A binder for this site on the OmpA family protein from Varunaivibrio sulfuroxidans has to cover a largely helical surface that mixes positively charged arginines with exposed leucines and small polar residues. The chemical problem is to bury the hydrocarbon while leaving the charged and polar groups with partners or access to water.

Target sequence: MQVLFPPEQTKIPDDALNALGTLAQRMKGNDALRLQLLAYAGGADLNASKARRLSLSRALSVRSHLIQSGVRSTRIDVRALGDKSSKGDPNRVDITIVER

The starting design is a 70-residue minibinder with two helices joined by a loop: NFLTEREKKEEREDRIFDRLFAKFMKEAQEIIEKYKNIPNPREREEKINEKFNKAYEKFEKEIDREWAQQ

In silico complex, binder last:
Amino acid sequence: MQVLFPPEQTKIPDDALNALGTLAQRMKGNDALRLQLLAYAGGADLNASKARRLSLSRALSVRSHLIQSGVRSTRIDVRALGDKSSKGDPNRVDITIVER
Amino acid sequence: NFLTEREKKEEREDRIFDRLFAKFMKEAQEIIEKYKNIPNPREREEKINEKFNKAYEKFEKEIDREWAQQ
């Protein structure tokens, strides 16, 4: 699952909210699952450090929403990867479901 | 071999970010550990989220302050 962000934005787009809600319900129904959030940011005016800072803010926005939706905070791992996306949209958070 | 002024600034910004990010992550782990055993699930997650957001705001202010010192 991916959440796409407009350039330089950290607010979760409205079109991702339904999918995040469904994901939160799946997590509440199966305690064996964990989430891994891999966040990326890119832009012409972003050096590596600024891209990593923006990607962290995006990951934390998604994390906060999932917690508010009932996912326990200890079940969410965050990686702020900045401009190190090799493929795909450089402005995104990838969400992977992993089993413990 | 020769670093431009832009490259020197970016290397300093990277070192500052890495140090402050590590400090923030350690604080975040301590917050979760400190409050993880609150019995009420809603109160527990609200407390962790409140403290986590304050730690993140402090991290953001420290980044702004130190990056501006050039």

All structures and outcomes here are computed, and none has been tested by experiment. Each candidate is compared with the reference, the best design up to that point, which is initially the starting design. Residues belong to the binder unless marked as the target's.

The first candidate is K36R/Y56E. In the loop, K36 makes a backbone hydrogen bond to target R72, while Y56 in helix 2 rests on target L56 and L60. The candidate is predicted to bind more weakly and has no reliable bound pose. A carboxylate is probably a poor cover for leucines, although the loop change may also contribute.

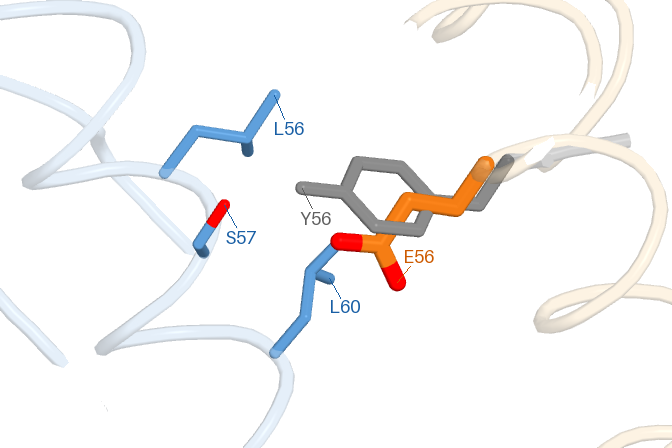
Y56E beside target L56, S57 and L60, with the old side chain gray, the new one orange and target residues blue. Each close-up shows one of several predicted models, with close polar atoms joined by dashes; the description keeps to bonds found in a majority of the models.

F17L replaces a helix 1 ring that lies against target R52 and R53. It underperforms in silico by a wide margin, and its placement on the target is uncertain. Leucine is still hydrophobic, so the loss suggests a need for the broad, flat face that phenylalanine offers to arginine side chains.

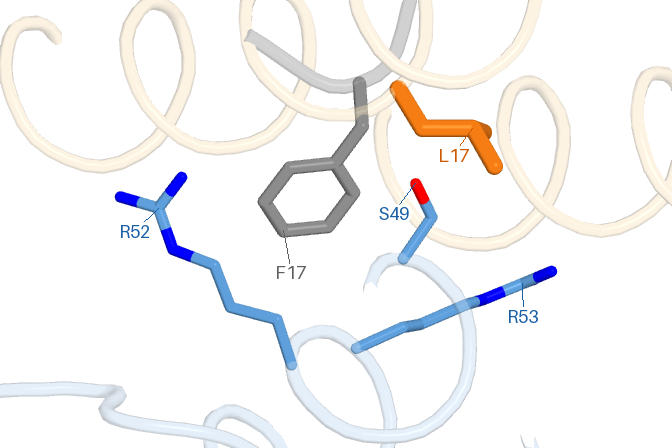
F17L overlaid on the reference pose, with target S49, R52 and R53.

F24L makes the same substitution further along helix 1, where the ring only grazes target L60. The candidate is level with the reference by the score and is not adopted. L24 has no persistent target contact. Elsewhere, E13 moves its hydrogen bond from target N47 to S49, D14 loses one to target S49, and F17 reaches target L56. The ring at 24 appears to contribute little.

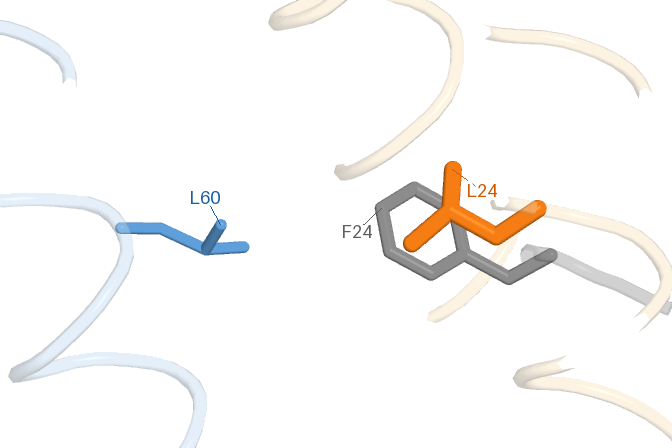
F24L near target L60.

F52W enlarges a helix 2 residue that sits against target L60 and R63. Predicted binding is weaker, and no dependable pose emerges. The indole may be too bulky for the space that the phenyl ring occupies.

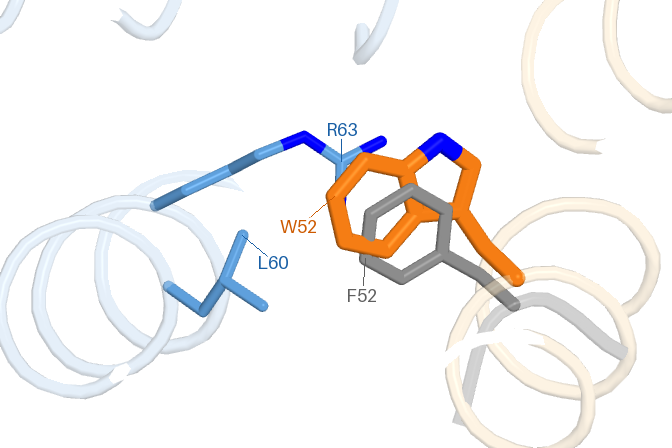
F52W with target L60 and R63.

F52R puts a positive charge in place of that same ring between target L60 and R63. The candidate is far inferior by the score and cannot be positioned with confidence. Arginine plausibly both covers the leucine poorly and repels target R63.

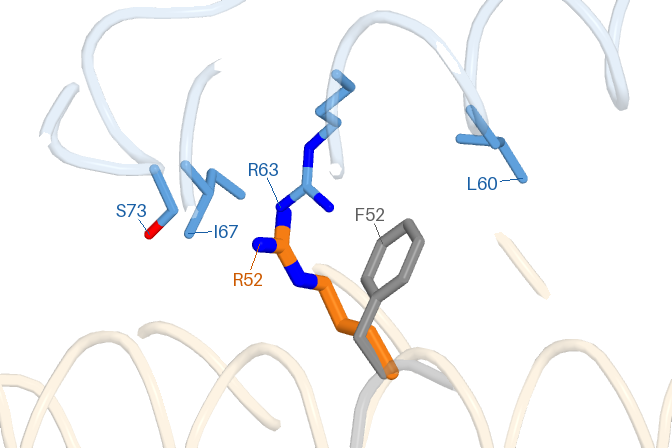
F52R superimposed on the reference pose, with target L60, R63, I67 and S73.

F52E/W67L pairs the opposite charge at 52 with a change near the end of helix 2, where W67 spans target S49, K50 and R53. It strongly underperforms in silico, leaving the binding geometry unresolved. Any attraction between E52 and target R63 seems unable to offset the removal of both aromatic side chains, whose separate costs are unknown.

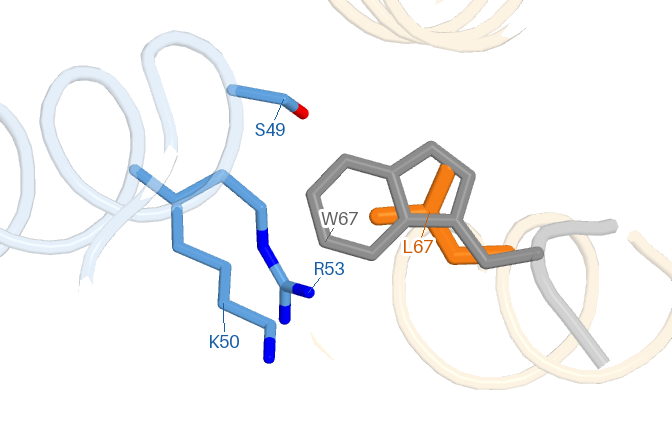
W67L with target S49, K50 and R53.

F17Q/I63W alters residues on both helices that meet target R53, with F17 also touching target R52. The candidate is predicted to bind much more weakly and lacks a trustworthy pose. Loss of the ring at 17 could be enough, given F17L, but tryptophan may also crowd the arginine.

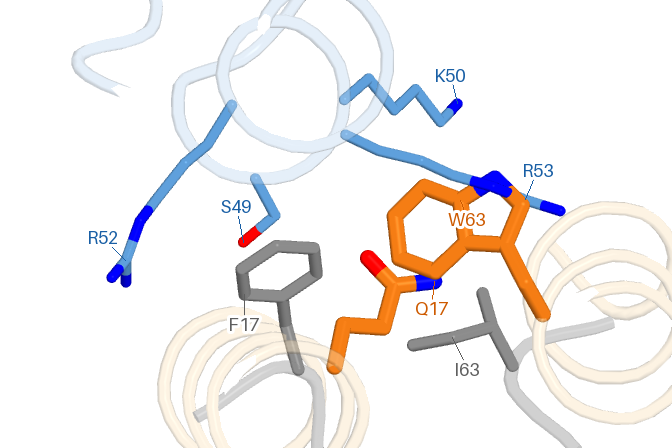
F17Q/I63W laid onto the reference pose, with target S49, K50, R52 and R53.

I63L changes only the branching of a side chain that leans on target R53. It is inferior by the score, with no well-defined pose. Since size and hydrophobicity are preserved, the fit against the arginine likely depends on shape.

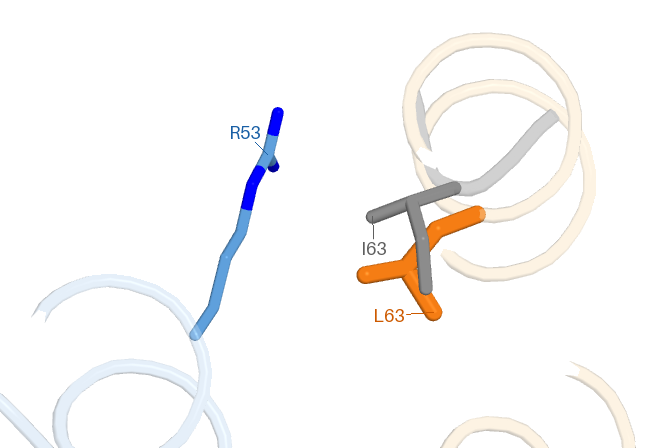
I63L next to target R53.

F21R/F52L replaces F21, which contacts target R52 and L56, together with the ring that covers target L60 and R63. Predicted binding falls sharply, and the arrangement of the complex is uncertain. R21 would bring positive charge toward target R52, and L52 would cover less surface than phenylalanine. Either could account for the result.

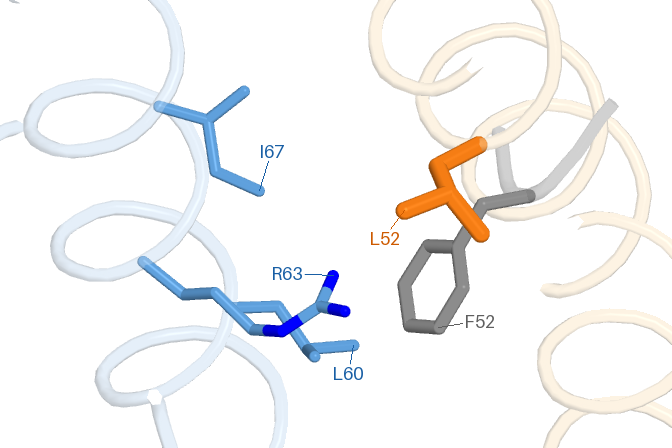
F52L with target L60, R63 and I67.

D14L/I32M makes two changes in helix 1. D14 hydrogen-bonds to target S49 through both side chain and backbone, and I32 only brushes target R63 and T74. The candidate outperforms the starting design in silico by a large margin and becomes the reference. L14 lies against target A48 and S49, while M32 reaches target S73 and T74. E10 gains contact with target A48, including a hydrogen bond to its backbone, and E13 bonds to target S49, though Y56 loses contact with target L56. Better nonpolar packing at both ends of the site is a likely explanation, but neither change can be credited alone.

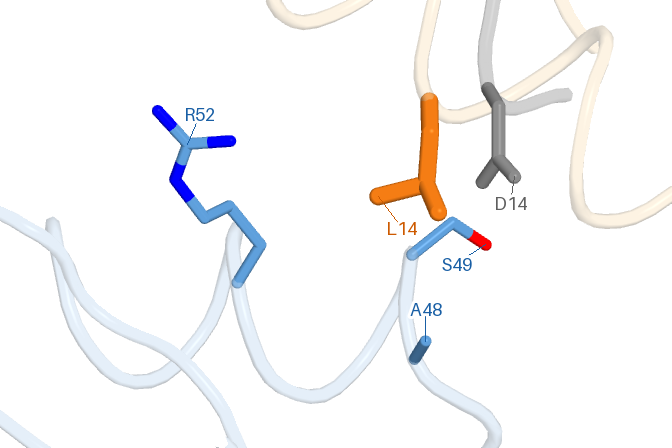
D14L with target A48, S49 and R52.

F17R/E45S acts on F17, which now touches target R52, R53 and L56, and on E45 in helix 2. That glutamate lies along target R72 and S73 and hydrogen-bonds to the serine's backbone and side chain. The candidate is far inferior by the score and yields no credible pose. R17 would face like charges, and S45 is probably too short to preserve the glutamate's bonds.

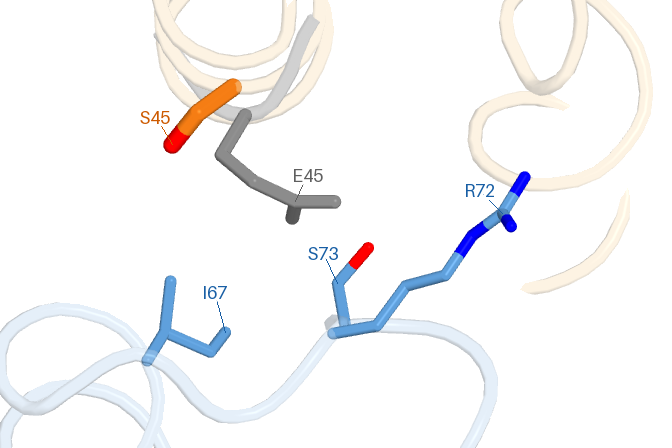
E45S overlaid on the reference pose, with target I67, R72 and S73.

E10I/D18E changes E10, which touches target A48 and hydrogen-bonds to its backbone, and D18, which forms a salt bridge with target R52. It is predicted to bind much more weakly, and its pose is in doubt. Isoleucine has no side-chain group for hydrogen bonding, and the longer acid at 18 may misplace the charge. The two effects cannot be separated.

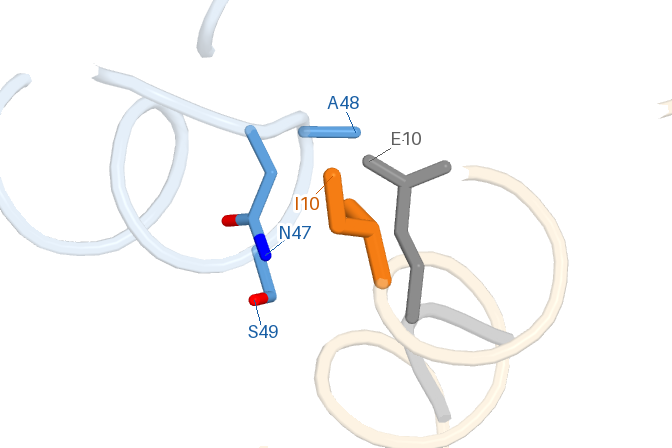
E10I superimposed on the reference pose, with target N47, A48 and S49.

E45T alters only the glutamate that rests on target R72 and bonds to target S73. The candidate underperforms heavily in silico. T45 touches target I67 instead, and Y56 gains a hydrogen bond to target S57. These additions evidently do not replace the contacts with target R72 and S73, which seem to require glutamate's reach and perhaps its charge.

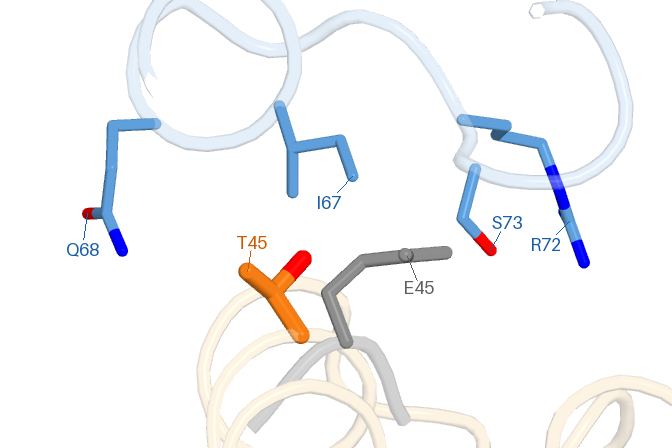
E45T with target I67, Q68, R72 and S73.

L14I swaps the leucine against target A48 and S49 for its isomer. Predicted binding is much weaker. I14 keeps the contact with target S49 but loses A48, while Y56 regains target L56. Branching nearer the backbone probably prevents the side chain from covering the alanine, so hydrophobicity alone appears insufficient here.

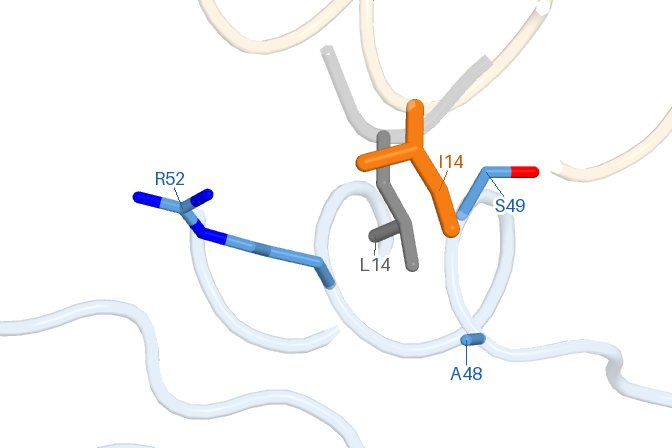
L14I with target A48, S49 and R52.

F59Y/D64E makes two conservative changes in helix 2, where F59 covers target L56 and D64 forms a salt bridge with target R53. By the score it is markedly inferior, and no convincing pose is found. The added hydroxyl may be unwelcome beside the leucine, or the longer acid may disturb the pairing with the arginine.

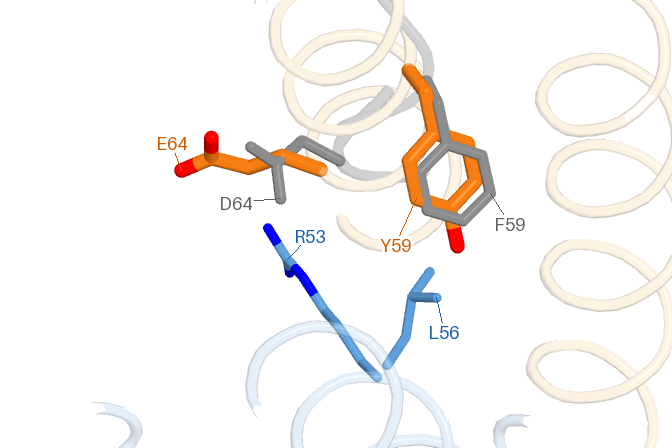
F59Y/D64E with target R53 and L56.

Y56F/E60L removes polar groups from helix 2. Y56 contacts target L60, and E60 engages target R53 through a salt bridge and a backbone hydrogen bond. The candidate greatly underperforms in silico. F56 touches target L56, S57 and L60, but the binder's new L60 merely rests against target R53. N49 gains contact with target I67 and N53 bonds to target S64, whereas M32 loses target S73, and K36 and R44 lose target R72. The missing salt bridge and the loosened loop end plausibly outweigh the added packing.

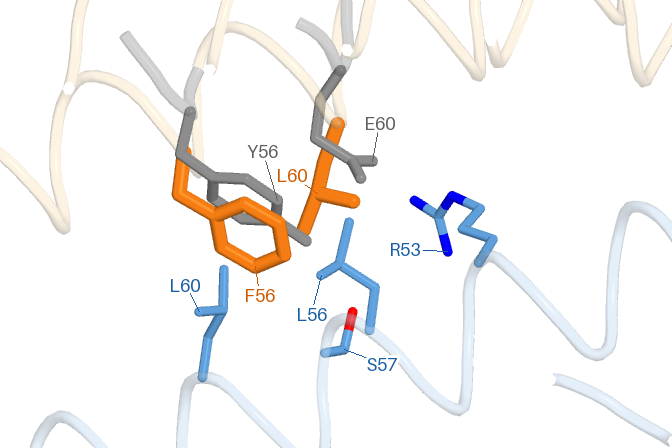
Y56F/E60L with target R53, L56, S57 and L60.

E13D/E60H shortens E13, which touches and hydrogen-bonds to target S49, and replaces the glutamate paired with target R53. It is predicted to bind far more weakly and cannot be placed reliably. Histidine, being mostly neutral, is unlikely to sustain the salt bridge, although D13 may also fall short of the serine.

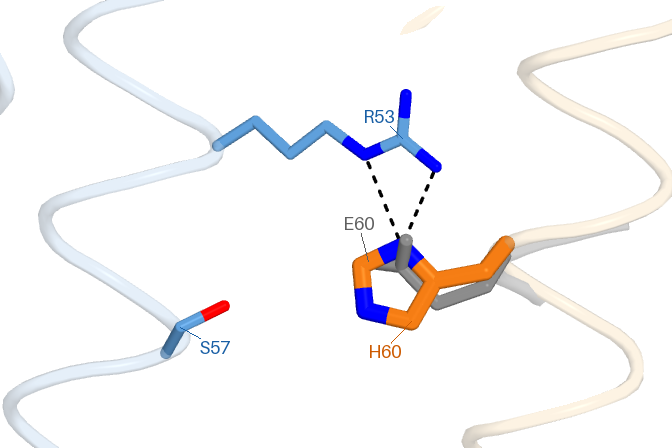
E60H with target R53 and S57.

E13K reverses the charge of the residue that lies on target S49 and hydrogen-bonds to it. The candidate is superior by the score and becomes the reference. K13 retains both interactions. E10 leaves target A48 and forms hydrogen bonds with target N47 and with the side chain and backbone of target S49, while F24 loses contact with target L60. A lysine one helical turn from E10 may remove repulsion between the acids and help orient that glutamate, which could explain a gain despite the site's positive charge.

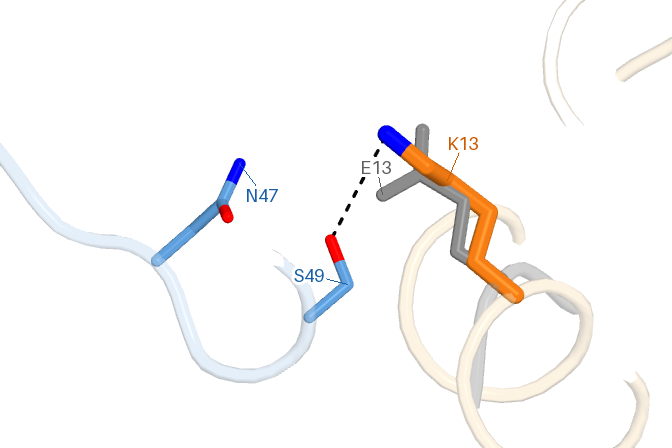
E13K with target N47 and S49.

A28D introduces an acid at a helix 1 position that has no lasting target contact. It underperforms in silico by a large margin. D28 does form a salt bridge with target R63, but K36 loses its backbone hydrogen bond to target R72, and R44 no longer rests against that arginine. The new ion pair may come at the cost of dehydrating the carboxylate and displacing the loop end.

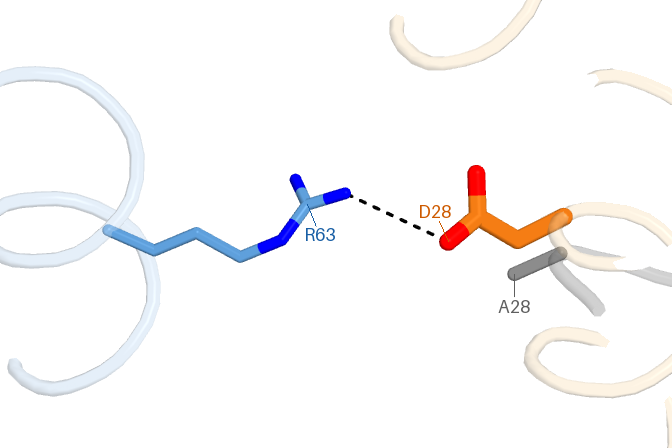
A28D next to target R63.

The best design overall is E13K/D14L/I32M, which has a confidently modelled interface and is predicted to bind much more tightly than the starting design.

Final sequence: NFLTEREKKEERKLRIFDRLFAKFMKEAQEIMEKYKNIPNPREREEKINEKFNKAYEKFEKEIDREWAQQ

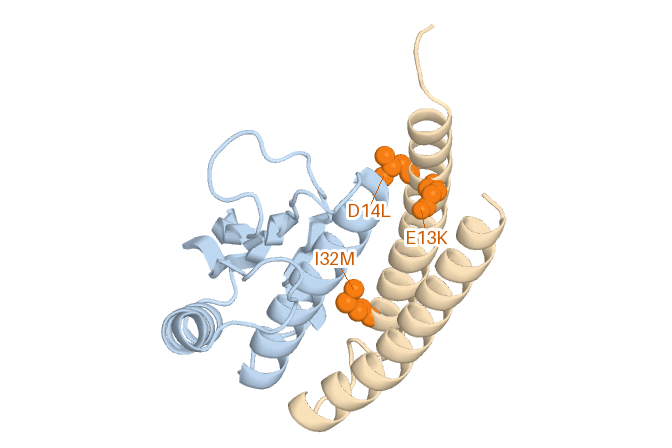
The final complex, with the target pale blue, the binder pale orange and side chains that differ from the start shown as orange spheres.

For this target, the predictions favor a close-fitting nonpolar core bordered by well-placed polar groups. Single changes support phenylalanine at 17 against target R52, R53 and L56, phenylalanine at 52 against target L60 and R63, and isoleucine at 63 against target R53. They also favor leucine at 14 over target A48 and S49, glutamate at 45 to reach target R72 and S73, and lysine at 13, beside the E10 that bonds to target N47 and S49.

Other preferences are less certain because they rest on paired changes. These are aromatic rings at 21, 56 and 59 over target L56 and L60, tryptophan at 67 over target S49 and R53, and methionine at 32 against target S73 and T74. The same holds for the acids, with D18 paired to target R52 and both E60 and D64 paired to target R53.

The predictions argue against charged replacements for the core rings, against altering the size or branching of closely fitted side chains, and against adding an acid simply because an arginine is within reach, as at 28. Peripheral position 24 accepts either phenylalanine or leucine in the design where it is tested.